The target is the Holliday junction resolvase RusA, a prophage-encoded endonuclease from Paracoccaceae.

Target sequence: MIVARIILPWPPSNLSPNGSQKGLRGKRASARAYKATCAAIMREKGRAVQKLPAGAVVERVTLTYCPPPRVRLNGYDFDNMGKRMKQGLDALAEAIGVDDGEWLELLQKRGERCRDGAVIVEIEVGE

Starting antibody Fv, with heavy (HC) and light (LC) chains each numbered sequentially: VH: QVQLQESGGGLVNLGGSMTLSCVASGFTFSNHIMSWVRQTPEKTLELVAAIWPDGNFIYYPDTLKGRVTISRDNAKKTLYLQMSSLNFEDTALYYCARNRRGSYAFDYWGQGTTVTVSS VL: DIELTQSPPSLPVSLGDQVSISCRSSQSVVDDRGTNMLHWYLQKPGQSPKLVIYKASIRASGVPDRFSGSGSGTDFTLKISRVAAEDLGLYFCSQSLIAPQTFGSGTKLEIK

Predicted complex (target, then binder):
């Protein structure tokens, strides 16, 4: 059963692994800001992500990518997005108390385009 | 025959506490997610809490977190609900329900136990 | 939370009528395998709810074949051919894709 559904902002493009060395300071700042934003969303009332009890099995985490209008539908790939989402997933792992190395499956999907872009994150706990 | 029997309801003062129990029979209790579902006087149905087979995961709706505790004793085939800081909105008929494997549908319900919060 | 909107809220009938009850979800209730995680319950007067249809279209054990469920995604229908007296009561749809499981507001099936 899906026990949490979180809408995260579209990750900054400068978090791509192909970023220039001249942008390294900006990349570190963007990574910290993105992680902080994701963590704040996970703590909001009405959207709070539950810390999972010890021994809980995260069966699947699903990332659904919903690009903003400026991003072409084929203008991103899952490898690049996975790397751009690293700080968002770190925030999630901290919020639920289960390291991403212990998640049984990580699924990436293409979603519908939306005004500001989004990444929908769903957490499934098995029965 | 699957049977679920709730008990422990009654009249309780505003801000009070109580514990509901549900005794199960006729199925392998330890294989199922078990839930508490309440029906308000307006007939609205609401999930109160759910607990996974080994107690390894518990779900509470945000509006009830911190005020309710679900637990289970698989050896006694018994489900529990502890409620505290009761308010008038907690007045309802409380059902014990079994979650069907795979679909999570509530495939069996008890007869319910009534909780009435008064001042 | 996924909201479920039922219509109509009340449905007066004569015995033997064919009826339909509608349920619409605020978002898709389809899982990653294409399964509709939407279910229907009947609460007869003075009784607890009983499962009638699960996964949109599968009849629960002991449910007569005059009950059928259809729909996909966000729009679902429960149909009853030849309504019998034992079919009267309060009908709820429910979703189980995303916790908390939520219920529709109910449709009361009653005699004219």
């Amino acid at each position: 059963m899906i026990v949490a559904r979180i809408i995260l902002p579209w990750p900054p493009s400068n978090l791509s692994p192909n970023g220039s060395q001249k942008g390294l300071r900006g990349k570190r700042a963007s990574a910290r800001a993105y992680k902080a934003t994701c963590a704040a969303i996970m703590r909001e009332k009405g959207r709070a992500v539950q810390k999972l009890p010890a021994g809980a099995v995260v069966e699947r985490v699903t990332l659904t990518y919903c690009p903003p209008p400026r991003v072409r539908l084929n203008g991103y790939d899952f490898d690049n997005m996975g790397k751009r989402m690293k700080q968002g997933l770190d925030a999630l792992a901290e919020a639920i108390g289960v390291d991403d190395g212990e998640w049984l499956e990580l699924l990436q999907k293409r979603g519908e385009r939306c005004r500001d872009g989004a990444v929908i994150v769903e957490i499934e706990v098995g029965e | 025959q699957v049977q679920l029997q709730e008990s422990g309801g009654g009249l309780v003062n505003l801000g009070g506490s109580m514990t509901l129990s549900c005794v199960a029979s006729g199925f392998t209790f330890s294989n199922h997610i078990m839930s508490w579902v309440r029906q308000t006087p307006e007939k609205t149905l609401e999930l109160v809490a759910a607990i996974w087979p080994d107690g390894n995961f518990i779900y509470y709706p945000d509006t009830l977190k911190g005020r309710v505790t679900i637990s289970r004793d698989n050896a006694k085939k018994t489900l529990y609900l502890q409620m505290s800081s009761l308010n008038f909105e907690d007045t309802a008929l409380y059902y014990c329900a079994r979650n069907r494997r795979g679909s999570y549908a509530f495939d069996y319900w008890g007869q319910g136990t009534t909780v009435t919060v008064s001042s | 939370d996924i909201e479920l909107t039922q219509s109509p809220p009340s449905l007066p009938v004569s015995l033997g009528d064919q009826v339909s009850i509608s349920c619409r979800s605020s978002q898709s209730v389809v899982d990653d395998r294409g399964t509709n995680m939407l279910h229907w319950y009947l609460q007869k007067p003075g009784q607890s709810p009983k499962l009638v249809i699960y996964k949109a279209s599968i009849r629960a054990s002991g449910v007569p074949d005059r009950f059928s469920g259809s729909g996909s995604g966000t729009d679902f229908t429960l149909k009853i051919s030849r309504v019998a007296a034992e079919d009267l009561g309060l009908y709820f749809c429910s979703q189980s894709l995303i916790a908390p499981q939520t219920f529709g507001s109910g449709t009361k099936l009653e005699i004219k």

All structures and binding changes here are computed predictions, not measurements.

The first trial is HC W52T, and its predicted affinity is far below that of the template, the best design so far. HC Trp52 in CDR-H2 lies against target Met1, Val3 and Glu127 and hydrogen bonds to the backbone of Gly126. With threonine, the model cannot place the antibody reliably. Presumably so small a side chain cannot replace the indole's broad surface or reach that backbone.

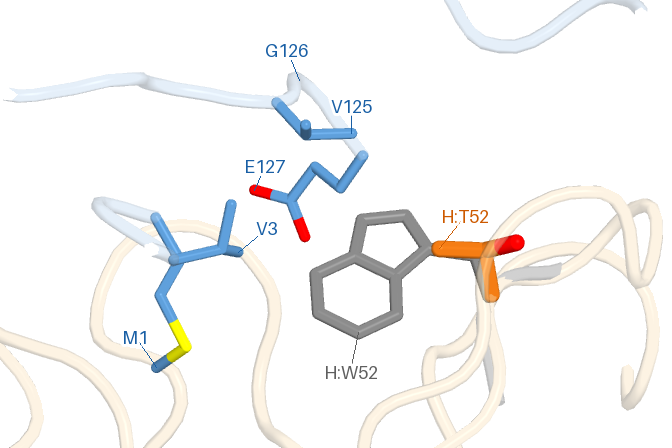
HC W52T laid onto the template's pose near target Met1, Val3, Val125, Gly126 and Glu127, with the old side chain gray, the new one orange and target residues blue. Only one of the repeated predictions is pictured each time, with dashes for its possible hydrogen bonds; the description keeps to bonds found in a majority of the models.

In our computational screen, LC S96L is predicted to weaken binding sharply. LC Ser96 in CDR-L3 only grazes target Met1, and the leucine variant has no dependable docking. So faint a contact hardly explains the loss, though extra bulk might disturb the neighboring loop residues that hold target Met1 and Ile2.

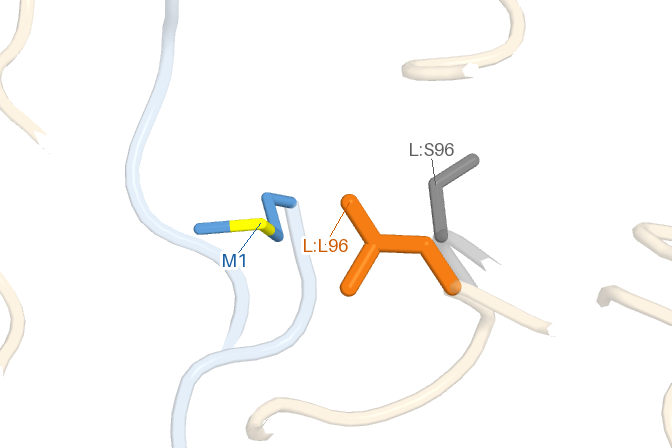
LC S96L beside target Met1.

With HC R101Y in place, the target is expected to be engaged far worse than by the template. HC Arg101 in CDR-H3 just brushes target Glu127, and tyrosine leaves the complex unresolved. A positive charge near that glutamate may help even without a salt bridge, but the contacts alone don't account for the drop.

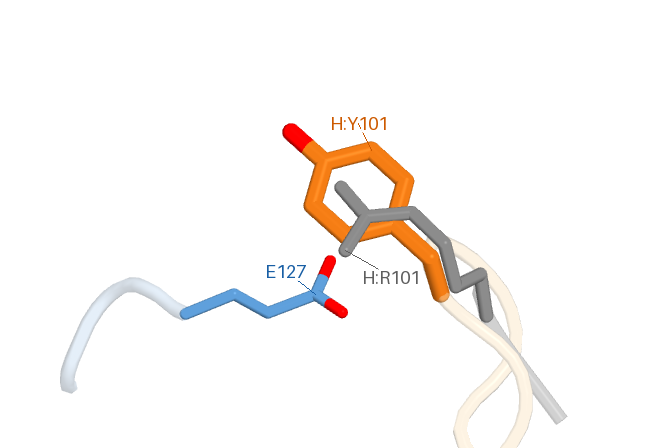
HC R101Y beside target Glu127.

The HC Y104M variant looks like a much worse binder in the prediction. HC Tyr104, also in CDR-H3, rests against target Met1 and Glu127 and hydrogen bonds to the Met1 backbone. Methionine yields no trustworthy pose, which suggests that a flexible hydrophobic chain is a poor substitute for a flat, rigid ring here.

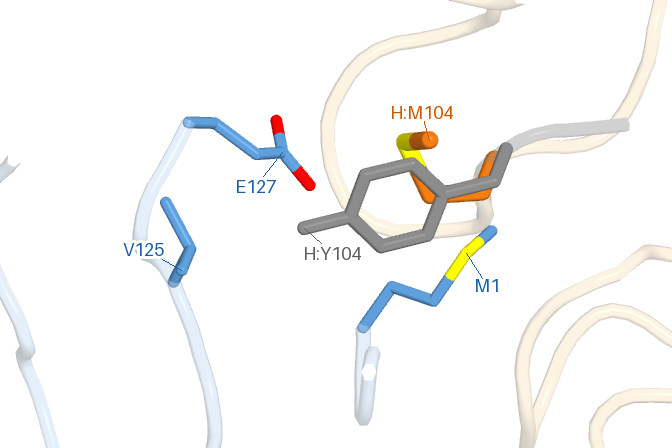
HC Y104M with target Met1, Val125 and Glu127.

For HC F57Y, computed affinity is about the same as the template's. HC Phe57 in CDR-H2 covers a hydrophobic patch formed by target Val3, Leu52, Pro53 and Val125. Tyrosine loses touch with Pro53 but keeps the rest, so the ring seems to do the work and the hydroxyl adds no evident benefit. The template keeps phenylalanine.

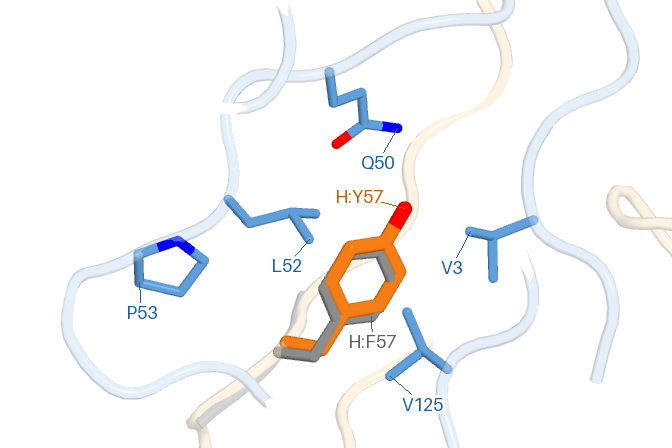
HC F57Y with target Val3, Gln50, Leu52, Pro53 and Val125.

Our screen predicts that HC W52L weakens binding severely. As with threonine, no reliable arrangement emerges to replace the tryptophan's contacts. Leucine is greasy but has neither the flat face nor the ring NH, so hydrophobicity alone is apparently not enough at this junction of the target's two ends.

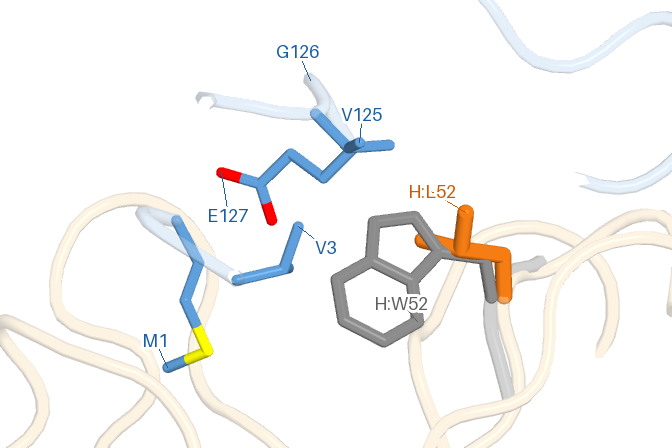
HC W52L laid onto the template's pose near target Met1, Val3, Val125, Gly126 and Glu127.

With HC Y104N, modelled engagement is worse than the template's. Asparagine hydrogen bonds to target Glu127, and elsewhere HC Tyr59 settles against target Val3. However, position 104 gives up its packing on Met1 and Glu127 and its bond to the Met1 backbone. A small polar contact probably cannot repay the loss of the ring.

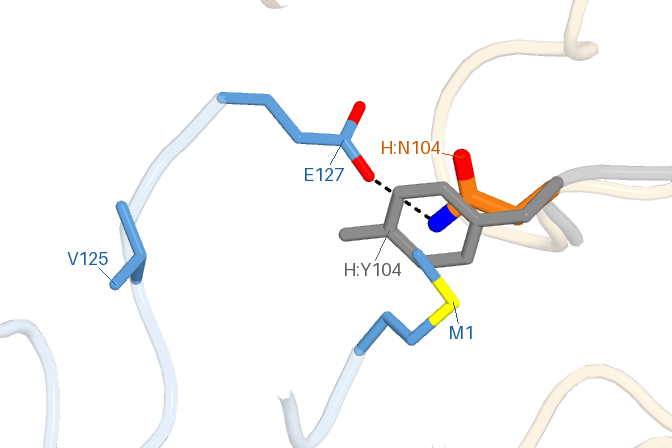
HC Y104N with target Met1, Val125 and Glu127.

LC L97V looks, by prediction, like a far poorer binder than the template. LC Leu97 in CDR-L3 nestles against target Ile2, and their backbones hydrogen bond. The valine variant cannot be docked with any certainty. Valine has the same backbone groups, so I suspect its shorter, beta-branched side chain spoils the packing or shifts the loop.

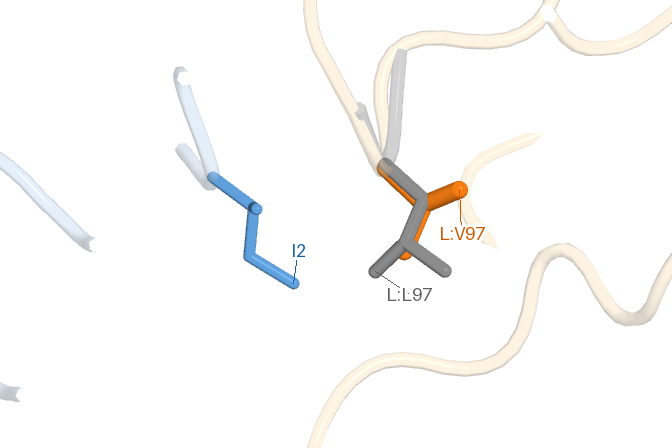
LC L97V beside target Ile2.

The predicted affinity of HC Y104K is lower than the template's. Lysine still lies along target Met1 and Glu127 and adds a salt bridge to Glu127, while HC Pro53 also comes into contact with that glutamate. The bond to the Met1 backbone is gone. Even a complementary charge appears to be worth less than the aromatic side chain.

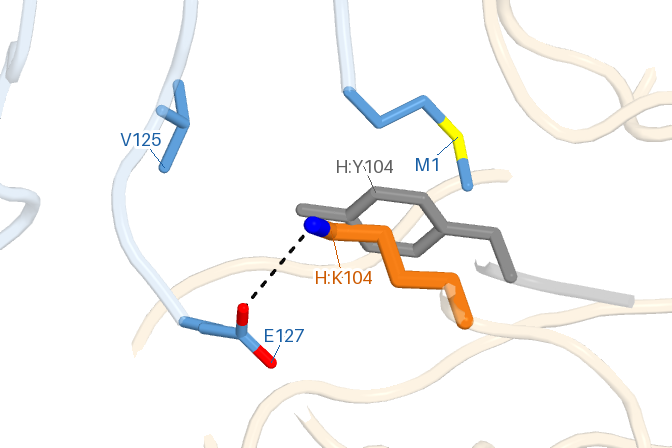
HC Y104K with target Met1, Val125 and Glu127.

In the screen, HC Y104D is predicted to weaken binding drastically, and the model finds no convincing complex. Aspartate removes the ring that lies on target Met1 and would put a negative charge beside Glu127. Lost packing and repulsion plausibly add up.

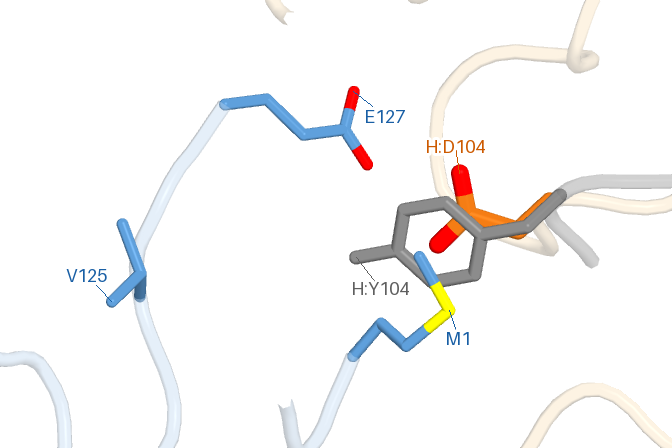
HC Y104D with target Met1, Val125 and Glu127.

With HC G102H in place, the target is predicted to be engaged about as well as by the template. HC Gly102 in CDR-H3 hydrogen bonds to target Glu127 through its backbone, and histidine does likewise, with HC Pro53 again picking up Glu127. A main-chain contact can survive a new side chain, which likely explains the tolerance. Glycine stays.

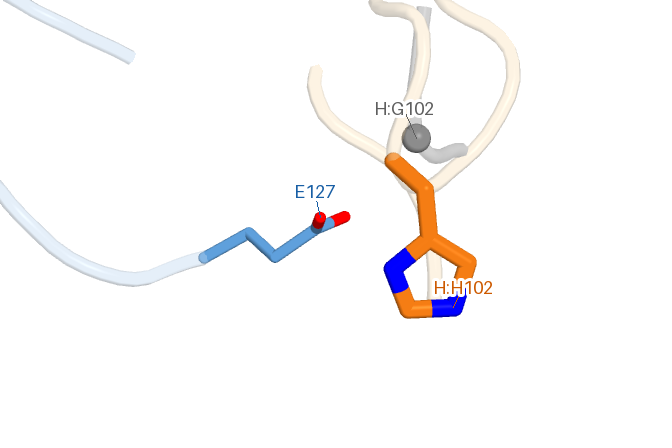
HC G102H beside target Glu127.

HC R101I looks like a worse binder in the model. Isoleucine skims target Glu127 just as arginine does, so the contacts show no cause. Both replacements tried so far remove the positive charge, which fits a longer-range attraction to the glutamate, although arginine could also be supporting the loop's shape.

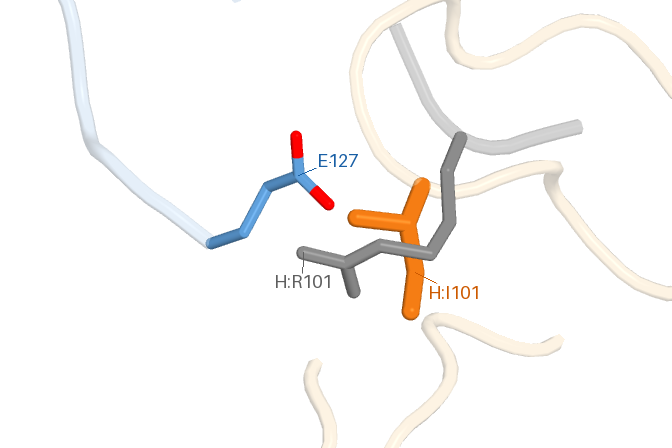
HC R101I beside target Glu127.

For HC W52S, computed affinity falls far below the template's, and the binding mode becomes uncertain. Serine offers a hydroxyl, but it is presumably too short to reach the backbone of target Gly126 or to cover Met1, Val3 and Glu127. Together with threonine and leucine, it points to a need for the large indole.

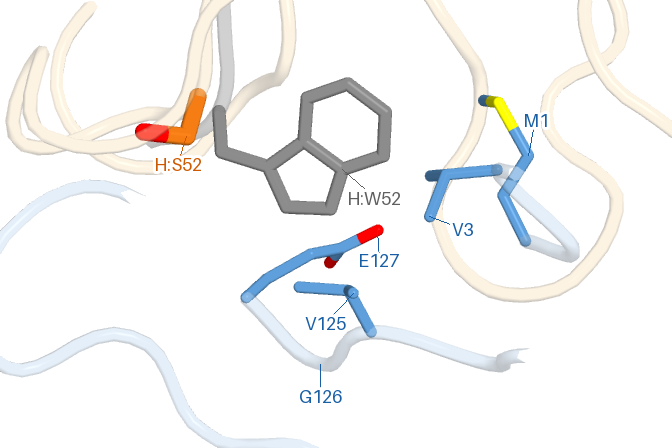
HC W52S laid onto the template's pose near target Met1, Val3, Val125, Gly126 and Glu127.

Our screen predicts that LC D32H strengthens binding. LC Asp32 in CDR-L1 forms a salt bridge with target Arg60, whereas histidine both hydrogen bonds to that arginine and packs against it. Arginine has a flat guanidinium group and a long aliphatic stem, so a polar ring may suit it better than a carboxylate that is costly to strip of water. This variant becomes the template.

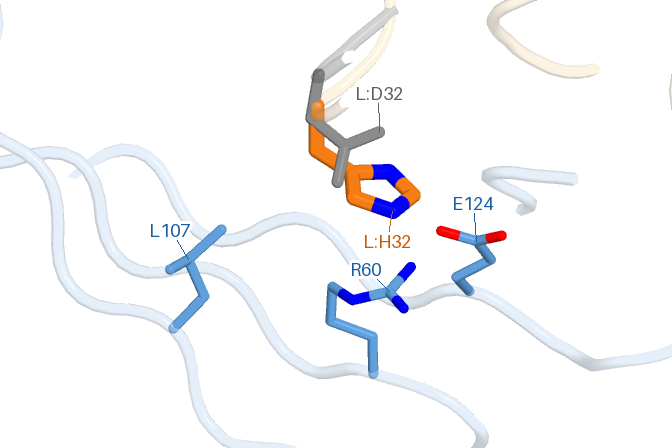
LC D32H with target Arg60, Leu107 and Glu124.

With LC Q27E added, the target is expected to be engaged better than by the new template. LC Gln27 in CDR-L1 hydrogen bonds to target Arg5, and glutamate turns this into a salt bridge. Elsewhere, target Gln50 loses its contact with HC Phe57 and its hydrogen bond to the HC Ile58 backbone. Adding charge with almost no change in shape seems to outweigh those losses. The edit joins LC D32H in the template.

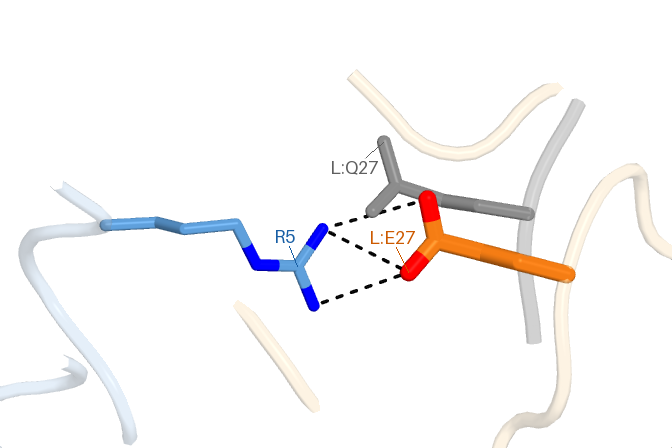
LC Q27E beside target Arg5.

The HC Y104F variant looks like neither a better nor a worse binder than the template in the prediction. Phenylalanine keeps the packing on target Met1 and Glu127 but cannot bond to the Met1 backbone. HC Trp52 also slips off target Val125, and HC Asn56 stops packing against target Gly55. Since every nonaromatic replacement fares worse, the ring appears to matter much more than its hydroxyl. Tyrosine is retained.

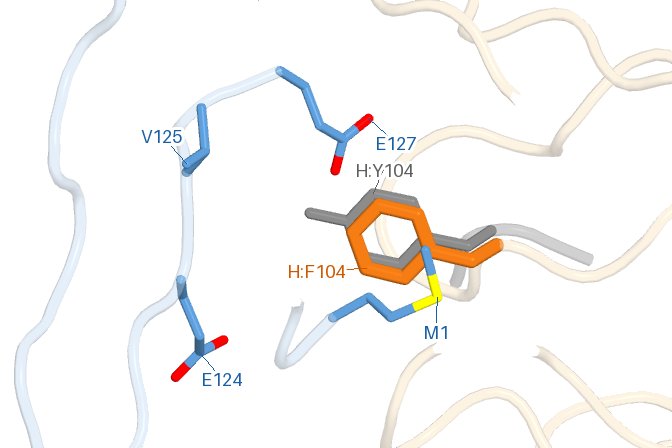
HC Y104F with target Met1, Glu124, Val125 and Glu127.

The best design overall carries LC D32H and LC Q27E. It is predicted to bind far better than the starting antibody, and its interface is modelled with confidence.

Final sequence: VH: QVQLQESGGGLVNLGGSMTLSCVASGFTFSNHIMSWVRQTPEKTLELVAAIWPDGNFIYYPDTLKGRVTISRDNAKKTLYLQMSSLNFEDTALYYCARNRRGSYAFDYWGQGTTVTVSS VL: DIELTQSPPSLPVSLGDQVSISCRSSESVVDHRGTNMLHWYLQKPGQSPKLVIYKASIRASGVPDRFSGSGSGTDFTLKISRVAAEDLGLYFCSQSLIAPQTFGSGTKLEIK

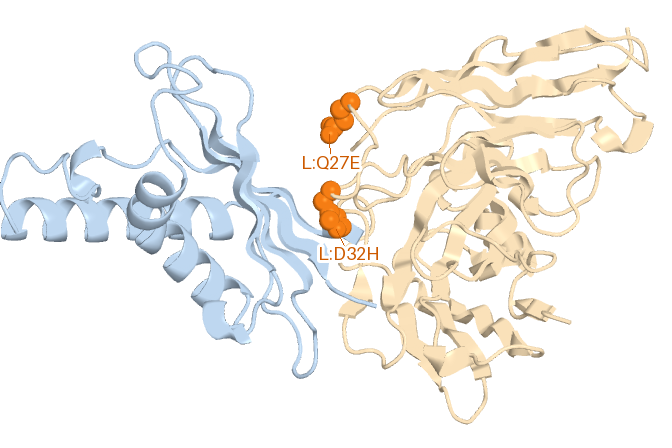
The whole final complex, with the target pale blue, the binder pale orange and the side chains that differ from the start as orange spheres.

So what does this target want? The predictions favor aromatic cover where the two ends of its chain meet. Keep tryptophan at HC 52, against target Val3, Val125 and Glu127 and bonded to the Gly126 backbone. Use tyrosine or phenylalanine at HC 104 for target Met1 and Glu127, and either ring at HC 57 for the patch of target Val3, Leu52 and Val125. Arginine is preferred at HC 101 near target Glu127, while HC 102 contributes through its backbone and accepts glycine or histidine.

On the light chain, the models favor leaving CDR-L3 intact, with a small serine at LC 96, LC Leu97 and Ala99 pairing backbones with target Ile2, LC Ile98 against target Ile2 and Arg5, and LC Gln101 against target Met1. The predicted gains lie in CDR-L1, where the target's arginines prefer different partners: glutamate at LC 27 for Arg5 and histidine at LC 32 for Arg60. LC Arg33 sits close to the like-charged target Arg60, a possible liability that remains untested.

The predictions argue against shrinking HC Trp52, swapping HC Arg101 for a bulky uncharged residue, putting leucine at LC 96 or shortening LC Leu97. They also disfavor giving up the ring at HC 104, whether for a hydrophobic chain, an acid, a new hydrogen bond or a salt bridge.